Q: Which surface does this minibinder cover on its target, a pentatricopeptide repeat-containing protein from flowering plants (Mesangiospermae)?

Target sequence: MDYHLNKGDMKSVVYCVDRGMKKGKSHARIWLPPPNVVKSIMQYFEDKKDVNGAEKFIEVLKTVQPELPTEVFEALIRTYAASGKTSPGMRLRLKMENATVNEATEKLLDQVCAE

Starting binder sequence: SRDEFKSIILRILKKAARNEKQAGRIAKLLERVPDVVAASRSPRLFRELFSALRDLEDALSSGDPDDEKIERPMKKLRKILDAA

A model of the two together, with the target as the first chain:
Amino acid sequence: MDYHLNKGDMKSVVYCVDRGMKKGKSHARIWLPPPNVVKSIMQYFEDKKDVNGAEKFIEVLKTVQPELPTEVFEALIRTYAASGKTSPGMRLRLKMENATVNEATEKLLDQVCAE
Amino acid sequence: SRDEFKSIILRILKKAARNEKQAGRIAKLLERVPDVVAASRSPRLFRELFSALRDLEDALSSGDPDDEKIERPMKKLRKILDAA
């Protein structure tokens, strides 16, 4: 497990969560990842400064959840800021996702939305 | 309707993300769309707006488009928003 983390690392974690959500559907029961699992996975991507991994995980979550918790977007924004990467459309994205981020995250948006 | 505008805006933003400068131009223009949609009841305006948004999405789908490839749909969209 750990030696594979260096090669696209959270693909396995994201895949396991995606498979858990799909298995729940197949057994006629909707399985949603617990909020603490989602938080831990988003924190993992933030710690690794891995925007691409965080974005892929969010896409997986959106296949089973119509709205994502605001905390997911807050962690994503912190990940962009920590990596030095930008997403100029992030303010519009938050508006479309109906996500009102906290004050600490709001302060990062000028940096994250820079061109 | 509103869900459809939300969906196409999010898809455009995702596709534009490959080029941060281009994404900035696109995001600034798209910021006007929700307010125009909220303020209008014109089915003709909605059809024209949606058509321009689809044209922009299609232009962005062609791999790594330069500014010239998106310019026509951007201009079309800007005209519609300015007239609204």

A: It covers a helix bearing target residues L92, R93 and M96, along with the preceding loop around P88. The binder's first helix lays K6, I9, L10 and L13 against that target helix, while its second contributes A23, L30, E31 and P34. Around the edge, binder K14 and D35 form salt bridges with target E59 and K95, and binder E20 hydrogen-bonds to target T86. All structures and binding effects here are computed estimates that only experiments could confirm.

Q: With the starting design as the current lead, what do the binder mutations I9F and R25Y do together?

A: The predicted effect is strongly negative. I9 rests against target L92 and M96, whereas R25, in the second helix, has no lasting contact. The variant cannot be placed reliably on the target. A rigid aromatic ring may crowd position 9, but the two mutations cannot be judged separately.

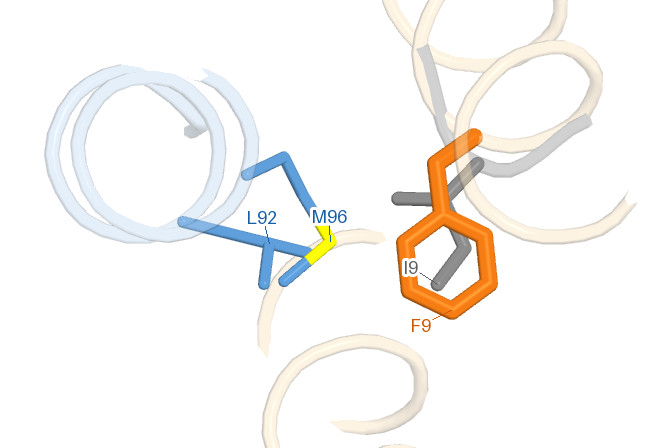
I9F near target L92 and M96, with the variant overlaid on the earlier pose, the old side chain in gray, the new one in orange and target residues in blue. Here and below, any dashes link polar atoms that lie close in one sampled model; the discussion ignores those that don't recur across predictions.

Q: What about K28R, in the second helix?

A: It is a better predicted binder and becomes the current lead. K28 has no stable partner, while R28 forms a salt bridge with target E115. Arginine's longer reach and broad guanidinium group probably suit that carboxylate, enough to outweigh the loss of binder E20's hydrogen bond to target T86.

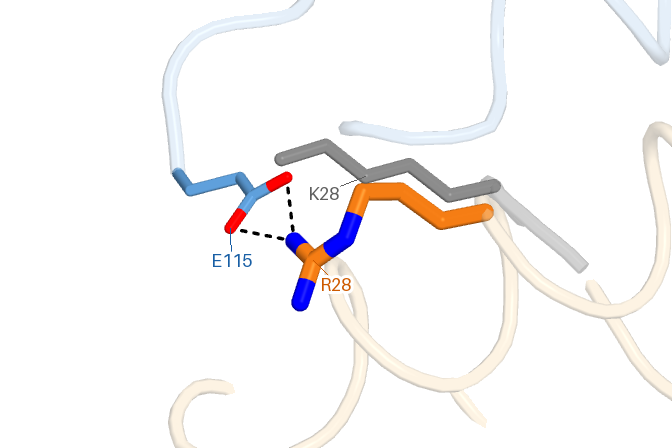
K28R shown with target E115.

Q: How does K14H fare alongside A23S?

A: This variant ranks lower. The first helix's K14 pairs with target E59, but the shorter, mostly neutral histidine only grazes target E55 and E59. Serine at 23 keeps alanine's contact with target P88. Losing the salt bridge with little in return is a plausible cause, though neither mutation is isolated.

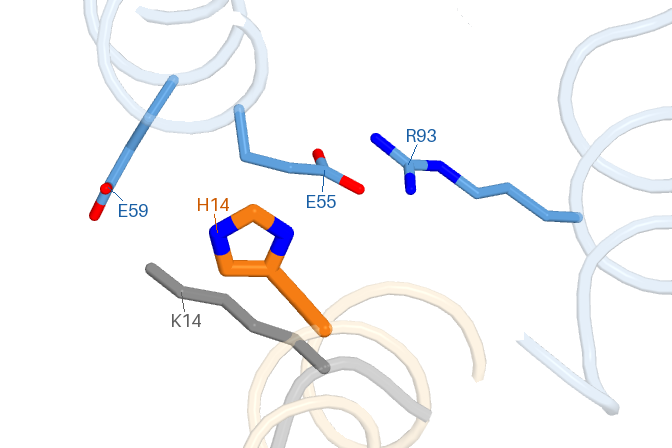
K14H beside target E55, E59 and R93.

Q: And L13I, in the first helix?

A: It ranks much lower. Leucine sits against target L92 and R93; isoleucine keeps these partners and also meets target G89, so the contacts alone don't explain the drop. Isoleucine branches closer to the backbone, which may fit this spot less well despite its equal size.

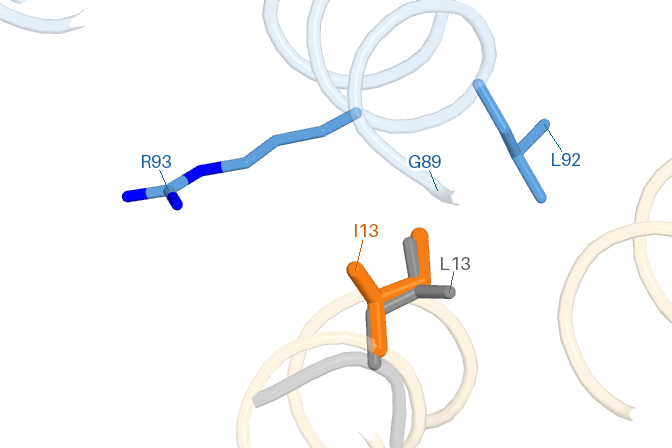
L13I among target G89, L92 and R93.

Q: What happens with K6F?

A: The result is a much poorer predicted binder. K6, early in the first helix, leans on target M96, and with phenylalanine no dependable pose emerges. Aromatic rings often pair well with methionine, but this position may need lysine's slim, flexible chain or its charge.

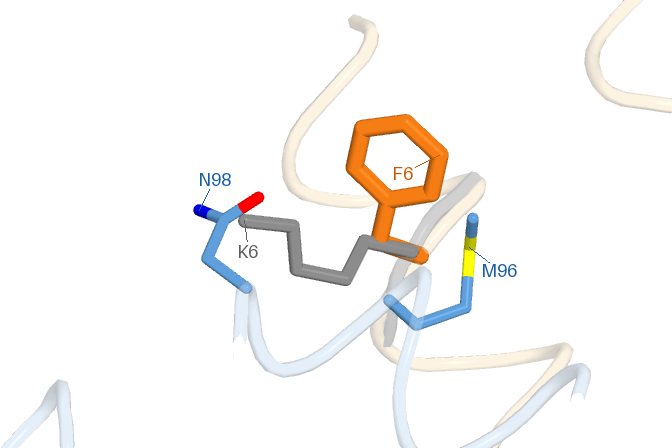
K6F near target M96 and N98, with the variant overlaid on the earlier pose.

Q: What does I9S do?

A: Its predicted effect is strongly negative. Isoleucine covers the hydrophobic side chains of target L92 and M96, and the serine variant has no trustworthy placement. A small polar residue probably leaves that patch uncovered. Considered with the earlier phenylalanine variant, this suggests a medium-sized aliphatic residue suits the position.

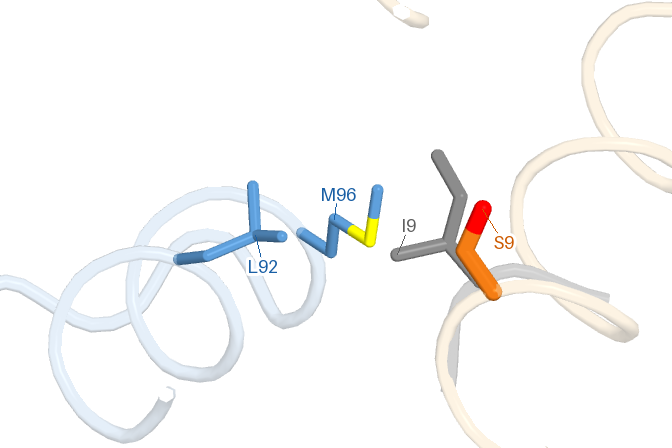
I9S with target L92 and M96.

Q: How does G24P compare with the current lead?

A: It ranks lower. G24, in the second helix, only skims target P88 and E115. Proline makes fuller contact with P88, but binder R28 loses its salt bridge to E115. Proline restricts the backbone and lacks an amide hydrogen, so it may disturb the helix that positions the arginine.

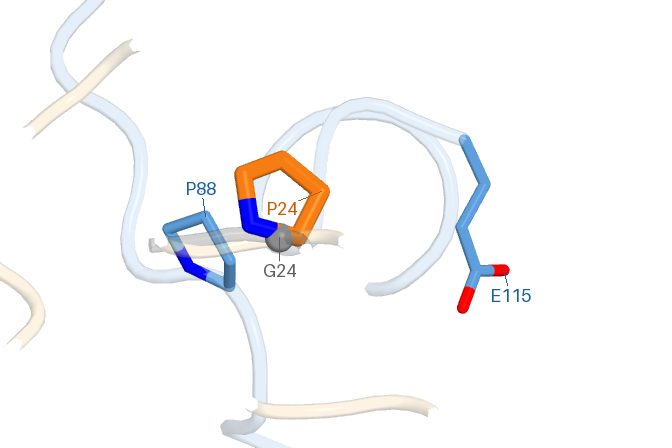
G24P next to target P88 and E115.

Q: What is the outcome of L13W?

A: Tryptophan makes a far poorer predicted binder. It touches target P88, G89 and L92, giving up leucine's contact with R93. Binder E31 gains target R91, but other pairings disappear: binder L10 with target R93, binder K14 with target E59, and binder P34 with target M96. The large ring appears to shift the whole binder.

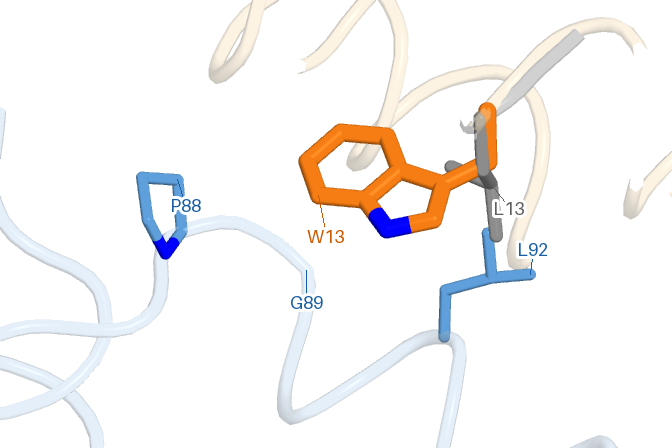
L13W with target P88, G89 and L92, with the old binder overlaid on the new pose.

Q: And L10V, one helical turn earlier?

A: The predicted effect is positive, and this variant becomes the current lead. Valine retains leucine's contacts with target R93, M96 and E97. Binder L13 now reaches target G89, and binder K14 lies against target R93, bringing like charges close, while binder D35 loses its salt bridge to target K95. The shorter side chain may let the first helix settle more snugly.

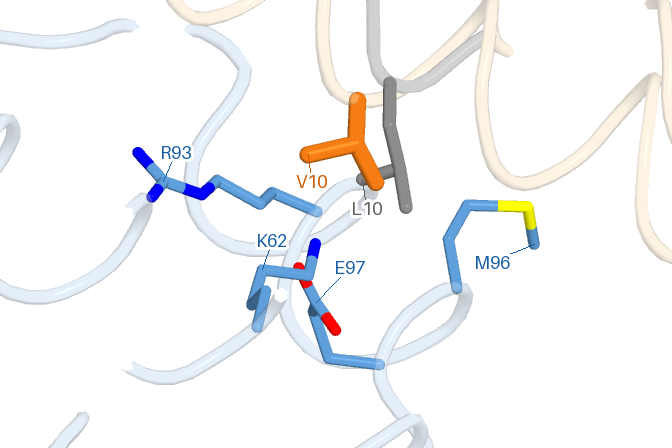
L10V with target K62, R93, M96 and E97.

Q: What follows from E31Q, in the second helix?

A: The variant ranks far lower. Glutamate lies against target L92, whereas glutamine hardly reaches it, and binder V10 loses touch with target E97. The mutation removes a charge with little change in shape, yet E31 has no salt bridge to the target, so the size of the drop is hard to explain.

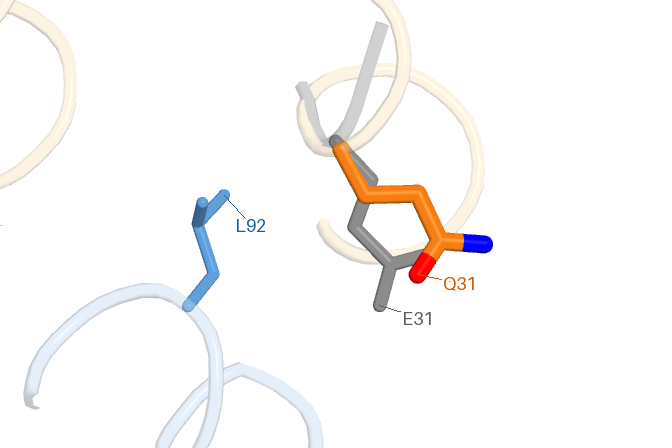
E31Q beside target L92.

Q: What about L13A?

A: This is a much poorer predicted binder. Leucine fills the space between target G89, L92 and R93, and with alanine the complex has no reliable arrangement. A lone methyl group probably leaves a gap in the middle of the interface.

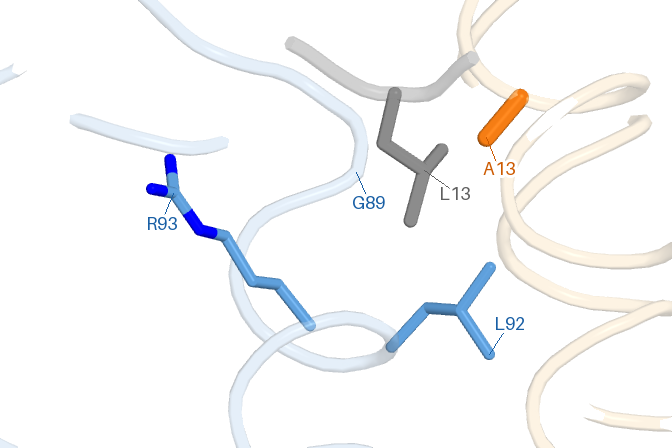
L13A among target G89, L92 and R93.

Q: How do K14I and R18E perform together?

A: The pair ranks higher and is carried into the current lead. K14 has a salt bridge with target E59 but also sits near the positive target R93. Isoleucine gives up that bridge, removes the likely repulsion, and nestles against target E55 and R93, whose side chains offer nonpolar stretches. Position 18, further along the first helix, has no persistent contact before or after. The contacts point to I14, but a contribution from the charge reversal at 18 cannot be excluded.

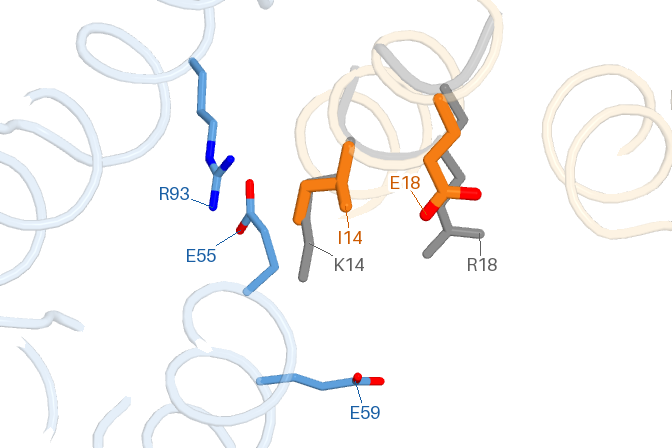
K14I and R18E, with target E55, E59 and R93.

Q: What does V10L combined with R28E give?

A: A strongly negative predicted effect. Leucine touches target R93, M96 and E97 as valine does, but binder L13, I14 and A17 lose their respective contacts with target G89, E55 and S87. Glutamate at 28 abolishes the salt bridge to target E115 and may repel it. Both mutations undo earlier gains, so both may contribute.

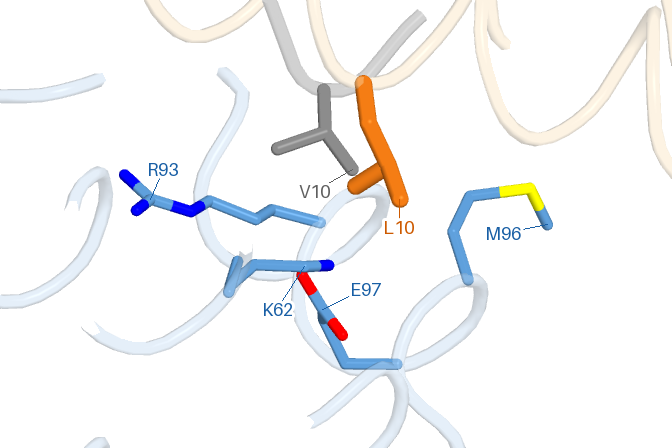
V10L with target K62, R93, M96 and E97.

Q: How does A23V fare?

A: It ranks much lower. Alanine sits against the ring of target P88, and the valine variant finds no convincing pose. There may be too little room for a branched side chain where the second helix meets the target loop.

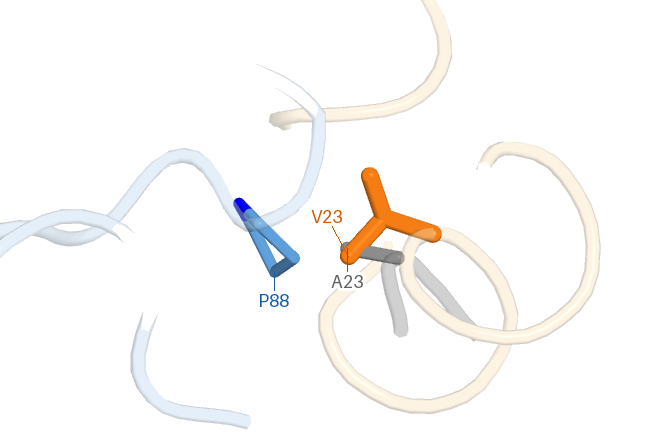
A23V next to target P88.

Q: What about I14E with E31S?

A: Together they make a far poorer predicted binder. I14 rests on target E55 and R93, and E31 on target L92, but the variant's position on the target is uncertain. Glutamate at 14 would face the acidic target residues E55 and E59, making repulsion a reasonable guess, although this pair does not isolate it.

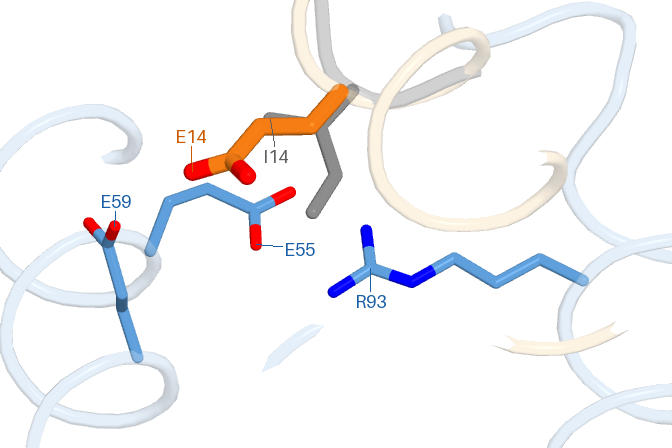
I14E near target E55, E59 and R93, with the variant overlaid on the earlier pose.

Q: And L13F with G24D?

A: The predicted effect is sharply negative, and no pose can be trusted. Phenylalanine replaces the leucine fitted against target G89, L92 and R93, while aspartate adds an acid where glycine brushes target P88 and E115. Either could be responsible, though every other replacement of L13 also fares badly.

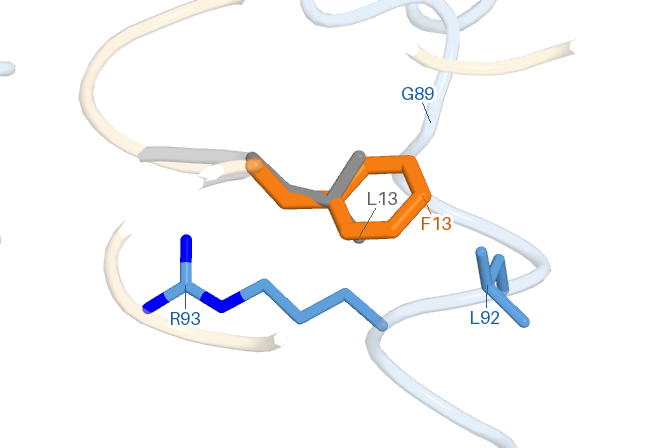
L13F near target G89, L92 and R93, with the variant overlaid on the earlier pose.

Q: What does K75R do?

A: The ranking is essentially unchanged, and the current lead stays. Position 75 lies in the binder's fourth helix, where neither residue engages the target. Unlike at position 28, arginine finds no partner here.

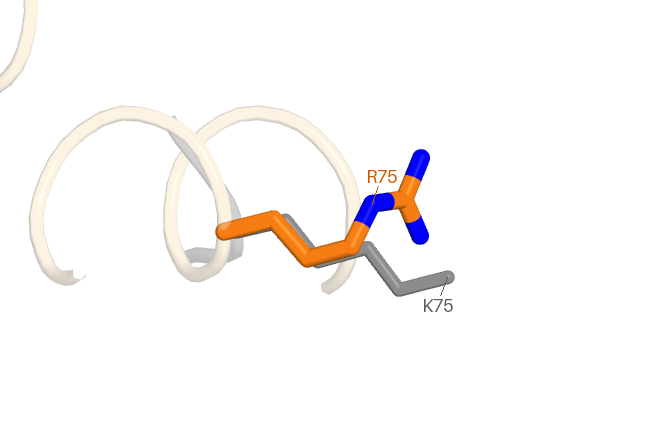
K75R, with no target residue close enough to be drawn.

Q: What happens with A27L, in the second helix?

A: It ranks far lower. Alanine touches target P88, and leucine extends to target G89 and L92 as well. However, binder I9 and E31 both lose contact with L92. The added bulk seems to displace existing packing.

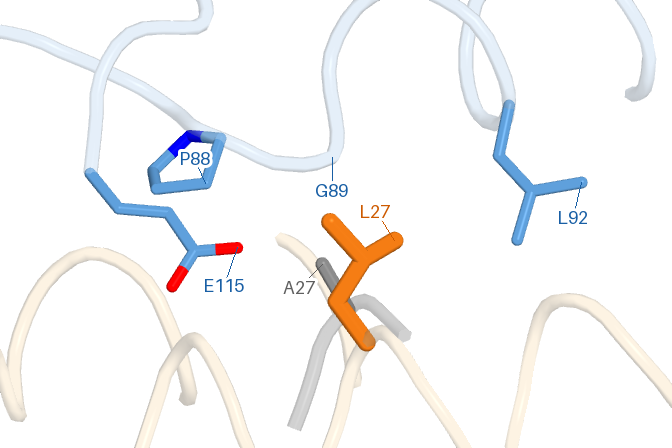
A27L with target P88, G89, L92 and E115.

Q: How do A23S and E31S behave as a pair?

A: The predicted effect is about neutral, so the current lead is kept. Serine at 23 preserves the contact with target P88, while serine at 31 only brushes target L92. Glutamate is therefore not indispensable at 31, at least in this combination, and the contacts don't reveal why glutamine fares so differently. This also hints that K14H and I14E account for the earlier losses involving these serines, though the backgrounds differ.

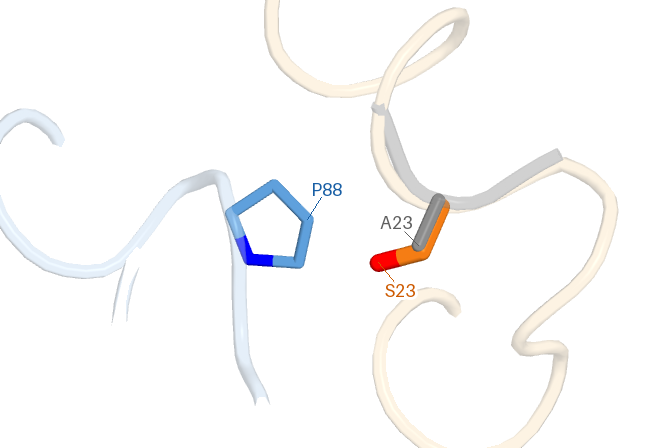
A23S beside target P88.

Q: Which design is best overall?

A: The one carrying K28R, L10V, K14I and R18E. It is a far better predicted binder than the starting design, with a confidently modelled interface.

Final sequence: SRDEFKSIIVRILIKAAENEKQAGRIARLLERVPDVVAASRSPRLFRELFSALRDLEDALSSGDPDDEKIERPMKKLRKILDAA

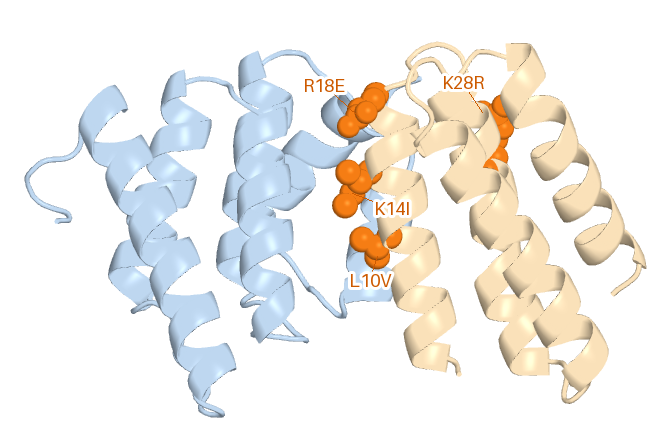
The final complex, with the target in pale blue, the binder in pale orange and side chains that differ from the start as orange spheres.

Q: What does this target want from a binder?

A: The predictions favor closely fitted aliphatic side chains over target L92, R93 and M96: isoleucine at binder position 9, valine at 10 and especially leucine at 13, where smaller, larger and differently branched replacements all rank far lower. Binder K6 and P34 complete the cover of target M96. At the edges, the predictions favor arginine at 28 for target E115 and isoleucine at 14, accompanied by E18, against target E55 and R93. Near target P88 they favor small residues: alanine or possibly serine at 23, glycine at 24 and alanine at 27.

They argue against aromatic rings at binder positions 6 and 13, serine at 9, extra bulk at 23 and 27, proline at 24 and glutamine at 31. An aromatic ring at 9 and acids at 14, 24 or 28 also look unfavorable, though that evidence comes only from paired mutations.